Student: What is the target?

Tutor: It is Complex I intermediate-associated protein 30 (CIA30) from Gammaproteobacteria, possibly a single domain of it. The site spans several strands, a short helix and the neighbouring loops.

Student: The target sequence is: METSFKEIALIDDFSREEKASNGHSWHYVSDTVMGGISQGSAHHGEKQGTAALMLKGTVSLENNGGFIQAALDLASSGSFLDATGATGIAVSLCGDGQDYAINLRTAHTHRPWQSYRCALQSRVTWKTHYLPFACFEAHRIEQPLDISHLRRIGVIAIGRPGPARVALSRLALYRDGSSG

The starting design, a 64-residue minibinder, is: MKYDDKITDFMLRWARAYIDMYLSLLEKGELSEEEEELYLKQLSNQRERFEANGISFEEFIRRR

Predicted complex (target, then binder):
Amino acid sequence: METSFKEIALIDDFSREEKASNGHSWHYVSDTVMGGISQGSAHHGEKQGTAALMLKGTVSLENNGGFIQAALDLASSGSFLDATGATGIAVSLCGDGQDYAINLRTAHTHRPWQSYRCALQSRVTWKTHYLPFACFEAHRIEQPLDISHLRRIGVIAIGRPGPARVALSRLALYRDGSSG
Amino acid sequence: MKYDDKITDFMLRWARAYIDMYLSLLEKGELSEEEEELYLKQLSNQRERFEANGISFEEFIRRR
């Protein structure tokens, strides 16, 4: 029996450049905020005929750095997205064949170095990846991932030096529909 | 050193947390020589980026 996945809440379909489908805006951030020297950008455009957000640049590990990221708030300040009932994140992604990660922040990630990440391998063509919340690993935080209080999601190139290029065309919550 | 983006308010909130951490660790004086050199270099890079954006680094770290 094949497992079916059902998209249950749209985060962004990238149909608008000024605002994501949830009404918030994408922000670029890199390790320069910690004194690193990675360079990059995040810009809306088209990739292989599809509207997308493109994260691209060059990652440097110097000065204990090593990342570039595009990030989107999942709720207004003081509020959180409650993903109870969802299995995880569905992400439609096209890259350069290298690994990237989806990064989550919650009510408990009080410091910028705290997050939860789930790695994925990009393809050079569009592919939808289904990332269960269970696959997200804690970084610099002991609290388990609290899916009832999500605050921010991002796509991040981290941990290896060199070129990075990855695009997103859809983000959503999904549920494994095998149980009735 | 070349910087590809202006510093946004989003980035400044991140930078403050890192700057505060580095200054606290340096003030304790318990770092290895290698660690001290690293944190000083990280602060120097942040200062350079702030100055390139017309932001006084000294006022930023002094202000609440």

How do they meet?

Tutor: Every structure and binding outcome here is computed rather than measured. The binder's first helix lies across target V29, V33, P112 and W113, while its second runs past T32 to G35 and reaches N63. Each candidate alters the best design so far, and its substitutions are kept only if it takes that place.

Student: Is Y18G with K41E and N45M an upgrade?

Tutor: No, a large predicted downgrade, with no reliable binding pose. Binder Y18 covers target V33, M34, P112 and W113, and glycine has no side chain to do that. Binder K41's contact with target N63 and N45's hydrogen bond to the G35 backbone are also at stake, so the blame cannot be divided.

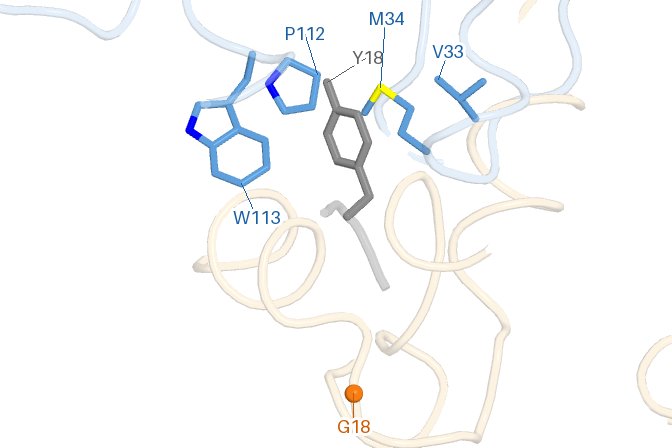
Y18G overlaid on the earlier pose near target V33, M34, P112 and W113, with the old side chain gray, the new orange and target residues blue. Dashes in these pictures mark polar contacts in a single prediction; the text goes by what most predictions agree on, which may be fewer bonds.

Student: True or false: A17E with R49L strengthens binding.

Tutor: True, predicted binding improves, and both carry forward. Binder E17 keeps alanine's contact with target P112 and adds a salt bridge to R111. Binder L49 still rests on target T32 without arginine's hydrogen bond, while binder D5 and M11 leave target Y28. The new charge pair is a plausible source of the gain, though neither substitution appears alone.

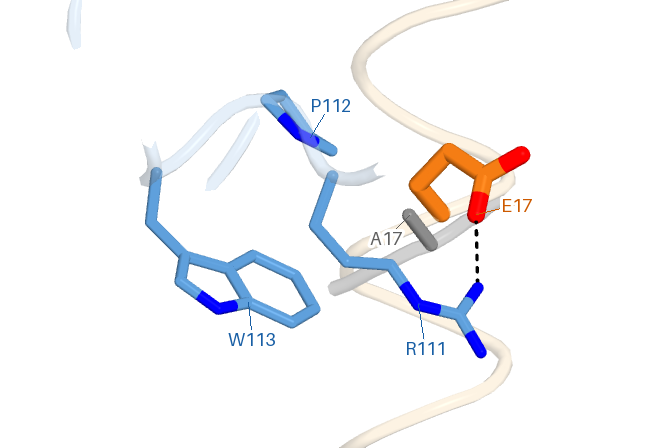
A17E beside target R111, P112 and W113.

Student: In what direction, if any, would K2Q, E17F and M21F move binding?

Tutor: Sharply downward in the prediction, and the pose shifts. Binder F17 lies against target R111 and P112 but cannot form the salt bridge. Binder F21 touches target W113 as methionine does, and position 2 loses its backbone hydrogen bond to target Q39. The added rings apparently fail to make up for the lost polar contacts.

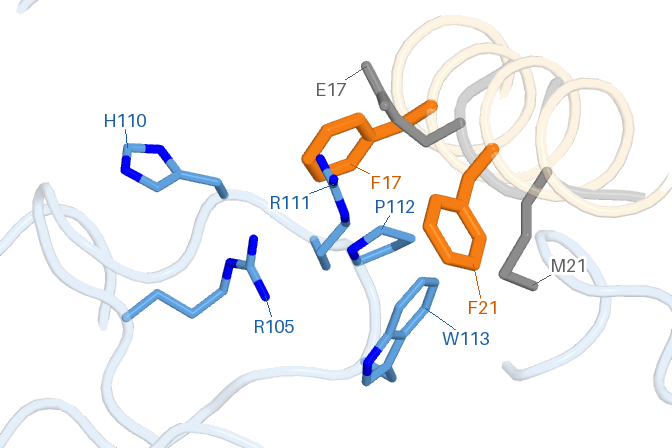
E17F and M21F near target R111, P112 and W113.

Student: Will the target be bound less tightly after F10L and Q46F?

Tutor: Yes, far less tightly by prediction, and no dependable pose emerges. Binder F10 sits against target H27, V29 and R152, which a smaller leucine may cover poorly. Binder Q46 hydrogen-bonds to the target's V33 backbone, something a phenylalanine side chain cannot do.

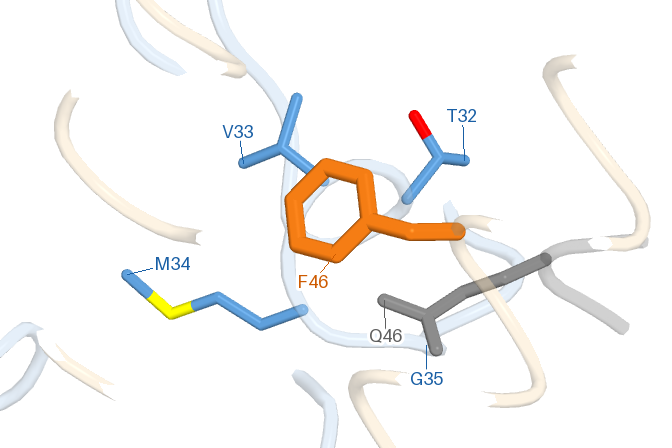
Q46F beside target T32, V33, M34 and G35.

Student: In the model, do F10Y and M11G tighten or loosen the complex?

Tutor: They loosen the modelled complex greatly. Binder Y10 keeps target H27 and hydrogen-bonds to R152, but loses V29. Binder M11 covers target V29 and V33, whereas glycine only grazes V33. That probably leaves the nonpolar patch underfilled, and glycine can also destabilize a helix.

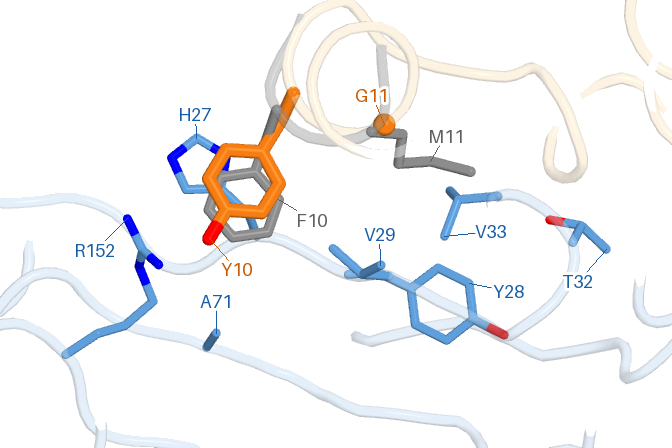
F10Y and M11G near target H27, V29, V33 and R152.

Student: Does F10Y with K41R reduce the binder's hold?

Tutor: Yes, the predicted hold is reduced. Binder Y10 keeps all of phenylalanine's partners and adds a hydrogen bond to target R152. Binder R41 hydrogen-bonds to target N63, which lysine hardly reaches. These contacts do not explain the decline.

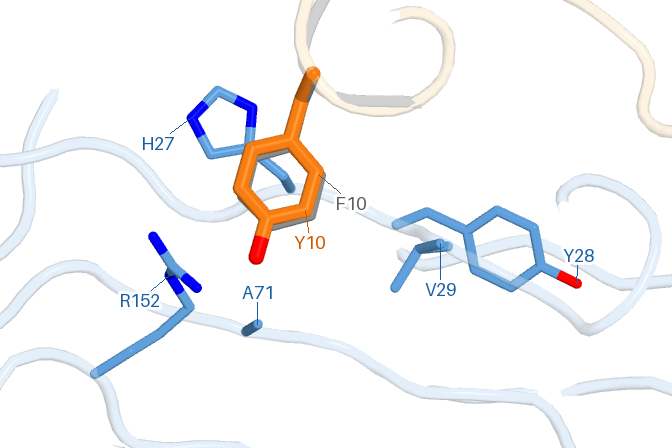
F10Y beside target H27, V29 and R152.

Student: Is D5S with F10Y an upgrade?

Tutor: No, a predicted downgrade. Neither aspartate nor serine at binder position 5 touches the target consistently, and Y10 again bonds to target R152. Tyrosine is common to these setbacks, so its hydroxyl may cost more to pull from water than the bond repays. It never appears alone, however.

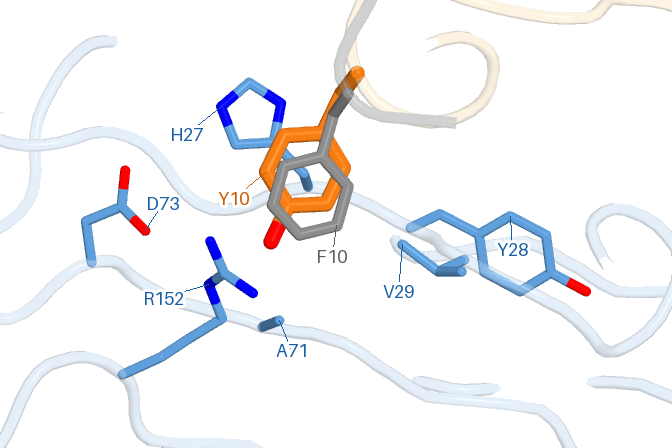
F10Y among target H27, V29, A71 and R152.

Student: True or false: K2S, W14T and Y18L strengthen binding.

Tutor: False; predicted binding gets much weaker, and the model cannot place the binder with confidence. Binder W14 spans target V29, V33, F67 and P112, and Y18 continues that cover to M34 and W113. Threonine and leucine are probably too small to replace both rings. Binder K2 bonds to target Q39 through its backbone, so serine's effect is unclear.

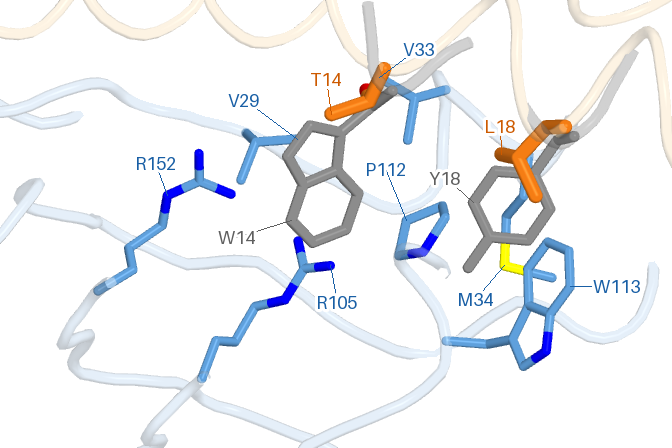
W14T and Y18L overlaid on the earlier pose near target V29, V33, P112 and W113.

Student: Which way, if any, would M1E and M11I move binding?

Tutor: Steeply downward in the model, leaving no trustworthy pose. Binder M1 only brushes target I37, but M11 nestles against V29 and V33. Isoleucine is also nonpolar, yet it branches near the backbone and may not fit where flexible methionine does. The new charge at position 1 could also contribute.

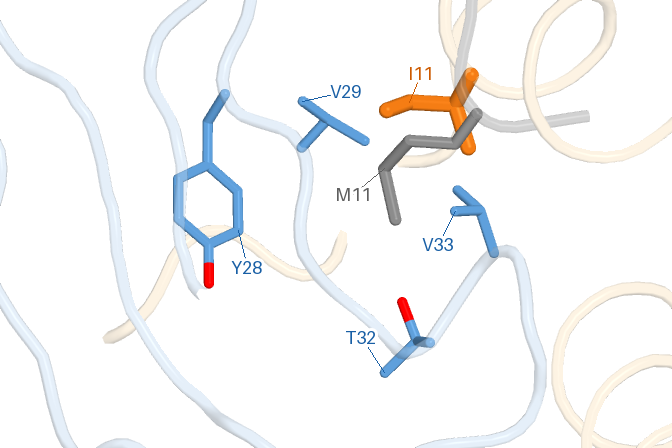
M11I beside target V29 and V33.

Student: Will the target be bound less tightly after D5E and R13E?

Tutor: No, more tightly according to the prediction, and both are kept. Binder D5 has no lasting contact, while glutamate, a carbon longer, hydrogen-bonds to target S30 and T32 and rests against T32. That reach is a likely reason. Position 13 stays clear of the target either way, though its charge reversal may matter indirectly.

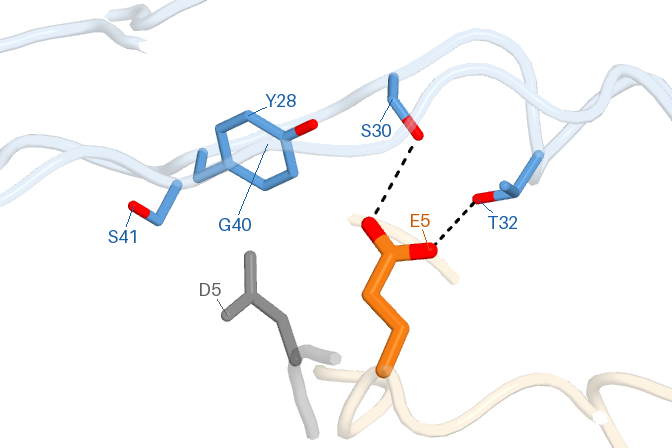
D5E beside target S30 and T32.

Student: Do F10D, L38N and K41R tighten or loosen the modelled complex?

Tutor: They loosen it greatly, and no pose is convincing. Aspartate replaces the binder ring lying on target H27, V29, A71 and R152, and its charge probably suits the nonpolar part poorly. Binder L38, against target N63 and N64, turns polar too, while K41 has little contact to lose.

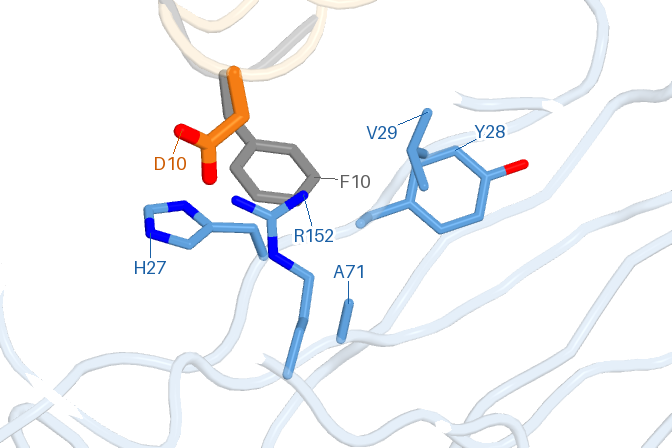
F10D overlaid on the earlier pose near target H27, V29, A71 and R152.

Student: Do W14E, Y22V and Q46I reduce the binder's hold?

Tutor: Yes, the computed hold is weaker. Binder E14 forms salt bridges with target R105 and R152, but keeps only V33 of tryptophan's partners. Binder V22 and I46 lose the hydrogen bonds to the target backbone at M34 and V33, although I46 still fits against that stretch. Binder E5's bond to target T32, E17's bridge to R111 and Y18's contact with V33 also go. The new charge pairs apparently cannot cover those losses.

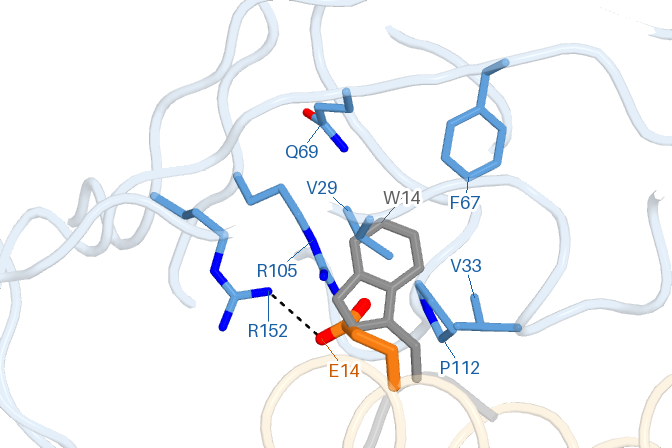
W14E among target V29, V33, F67, R105, P112 and R152.

Student: Is E5S with E17V an upgrade?

Tutor: No, a large downgrade in the prediction. Binder S5 no longer reaches target S30 and T32. Binder V17 touches target P112 and W113 but gives up the salt bridge to R111. Losing both polar anchors together is the likely cause.

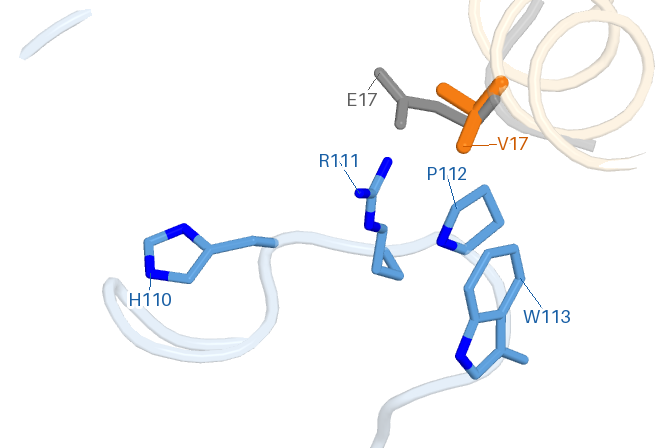
E17V beside target R111, P112 and W113.

Student: True or false: E5W with L38Y strengthens binding.

Tutor: False; modelled binding gets much weaker. Binder W5 lies on target T32, I37 and Q39 without glutamate's hydrogen bonds. Binder Y38 keeps leucine's contacts and bonds to the target's N63 backbone, but binder Q42 loses its own bond there. Added bulk seems a poor trade for the existing polar contacts.

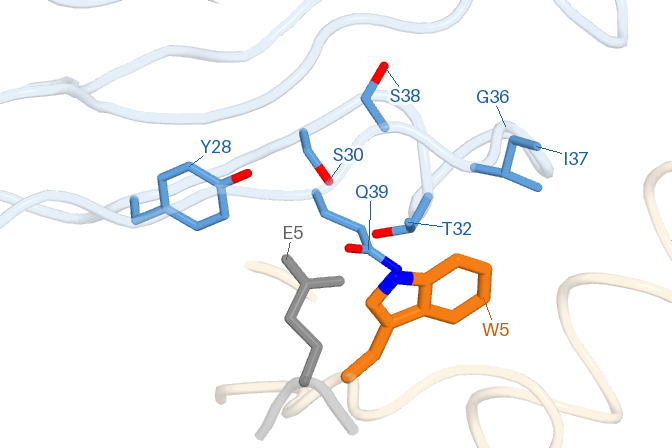
E5W near target S30, T32, I37 and Q39.

Student: In what direction, if any, would Y3V and F10W move binding?

Tutor: Downward, the model predicts. Binder position 3 leaves target T32 and the G36 backbone for W26, H27 and a backbone pairing with A42, and the binder's first residues settle near target H43 and H44. Binder W10 keeps target V29, A71 and R152 but loses H27. Binder E5 also loses its hydrogen bonds, and W14 leaves target F67. The rearranged tail may sacrifice more than it gains.

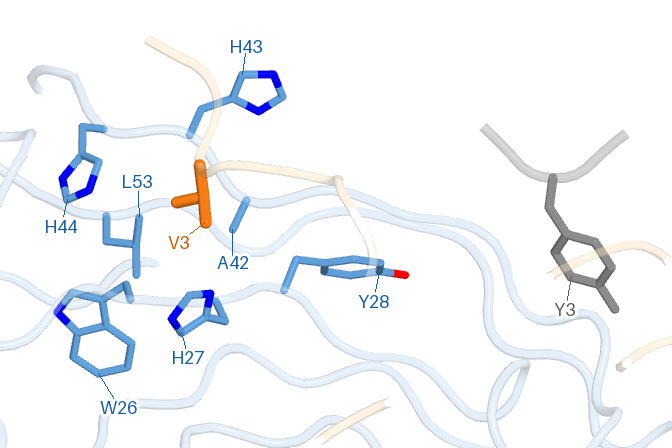
Y3V near target W26, H27 and A42, with the old binder overlaid on the new pose.

Student: Will the target be bound less tightly after I7L, E17N and K41S?

Tutor: No, predicted binding is tighter, and all three carry forward. Binder N17 swaps the salt bridge to target R111 for a hydrogen bond and stays on P112, suggesting that a charge is not essential. Binder S41 hydrogen-bonds to target N63 through both backbone and side chain, where lysine scarcely touches it. Position 7 makes no stable contact before or after, and binder Q42 slips off target G35. The N63 bonds may explain the gain, but nothing isolates them.

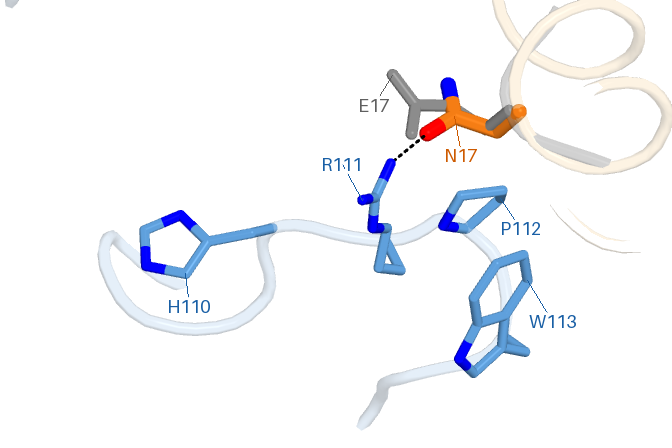
E17N beside target R111 and P112.

Student: In the model, do A15N and Y18I tighten or loosen the complex?

Tutor: They loosen it greatly, with no credible predicted pose. Binder A15 sits against target V33, where a larger, polar asparagine may crowd it. Isoleucine probably cannot match Y18's spread over target V33, M34, P112 and W113. Every candidate replacing Y18 lacks a reliable pose, though each carries other substitutions.

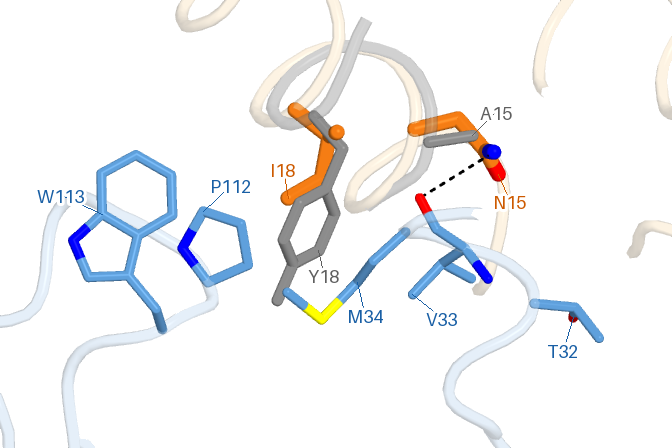
Y18I and A15N near target V33, M34, P112 and W113.

Student: Which design is best overall?

Tutor: The one with D5E, I7L, R13E, A17N, K41S and R49L relative to the start. It is predicted to bind far better than the starting design, with a confidently modelled interface. Its sequence is: MKYDEKLTDFMLEWARNYIDMYLSLLEKGELSEEEEELYLSQLSNQRELFEANGISFEEFIRRR

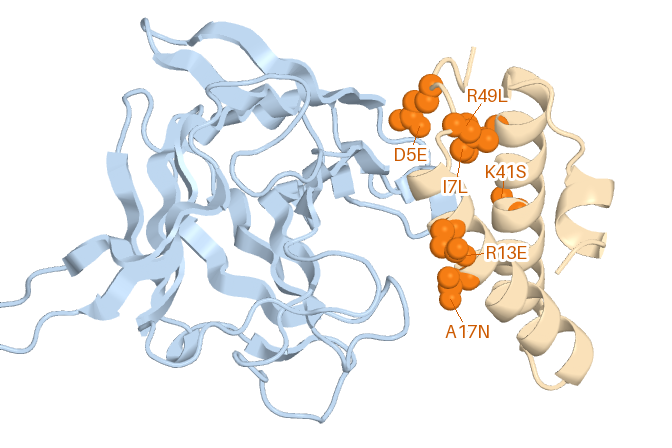
The final complex, with the target pale blue, the binder pale orange and side chains that differ from the start as orange spheres.

Student: What does this target want from a binder?

Tutor: The predictions favor an aromatic core on the first helix, with F10, W14 and Y18 covering the target from H27 and V29 across V33 to P112 and W113. Flexible M11 and small A15 fill in beside target V33, M21 meets W113, and L38 and L49 on the second helix rest on N64 and T32.

Around that core, they favor polar side chains of suitable reach: glutamate at binder position 5 for target S30 and T32, asparagine or glutamate at 17 for R111, and serine at 41 for N63. Binder Y3, Y22, Q42, N45 and Q46 supply hydrogen bonds to the target backbone.

Since the substitutions come in groups, individual preferences remain inferences. Still, the predictions argue against shrinking or charging the core rings, putting tyrosine or tryptophan at 10, glycine or isoleucine at 11, or nonpolar residues at 5, 17 or 46. A new hydrogen bond or salt bridge does not guarantee better predicted binding, especially when it displaces an existing contact.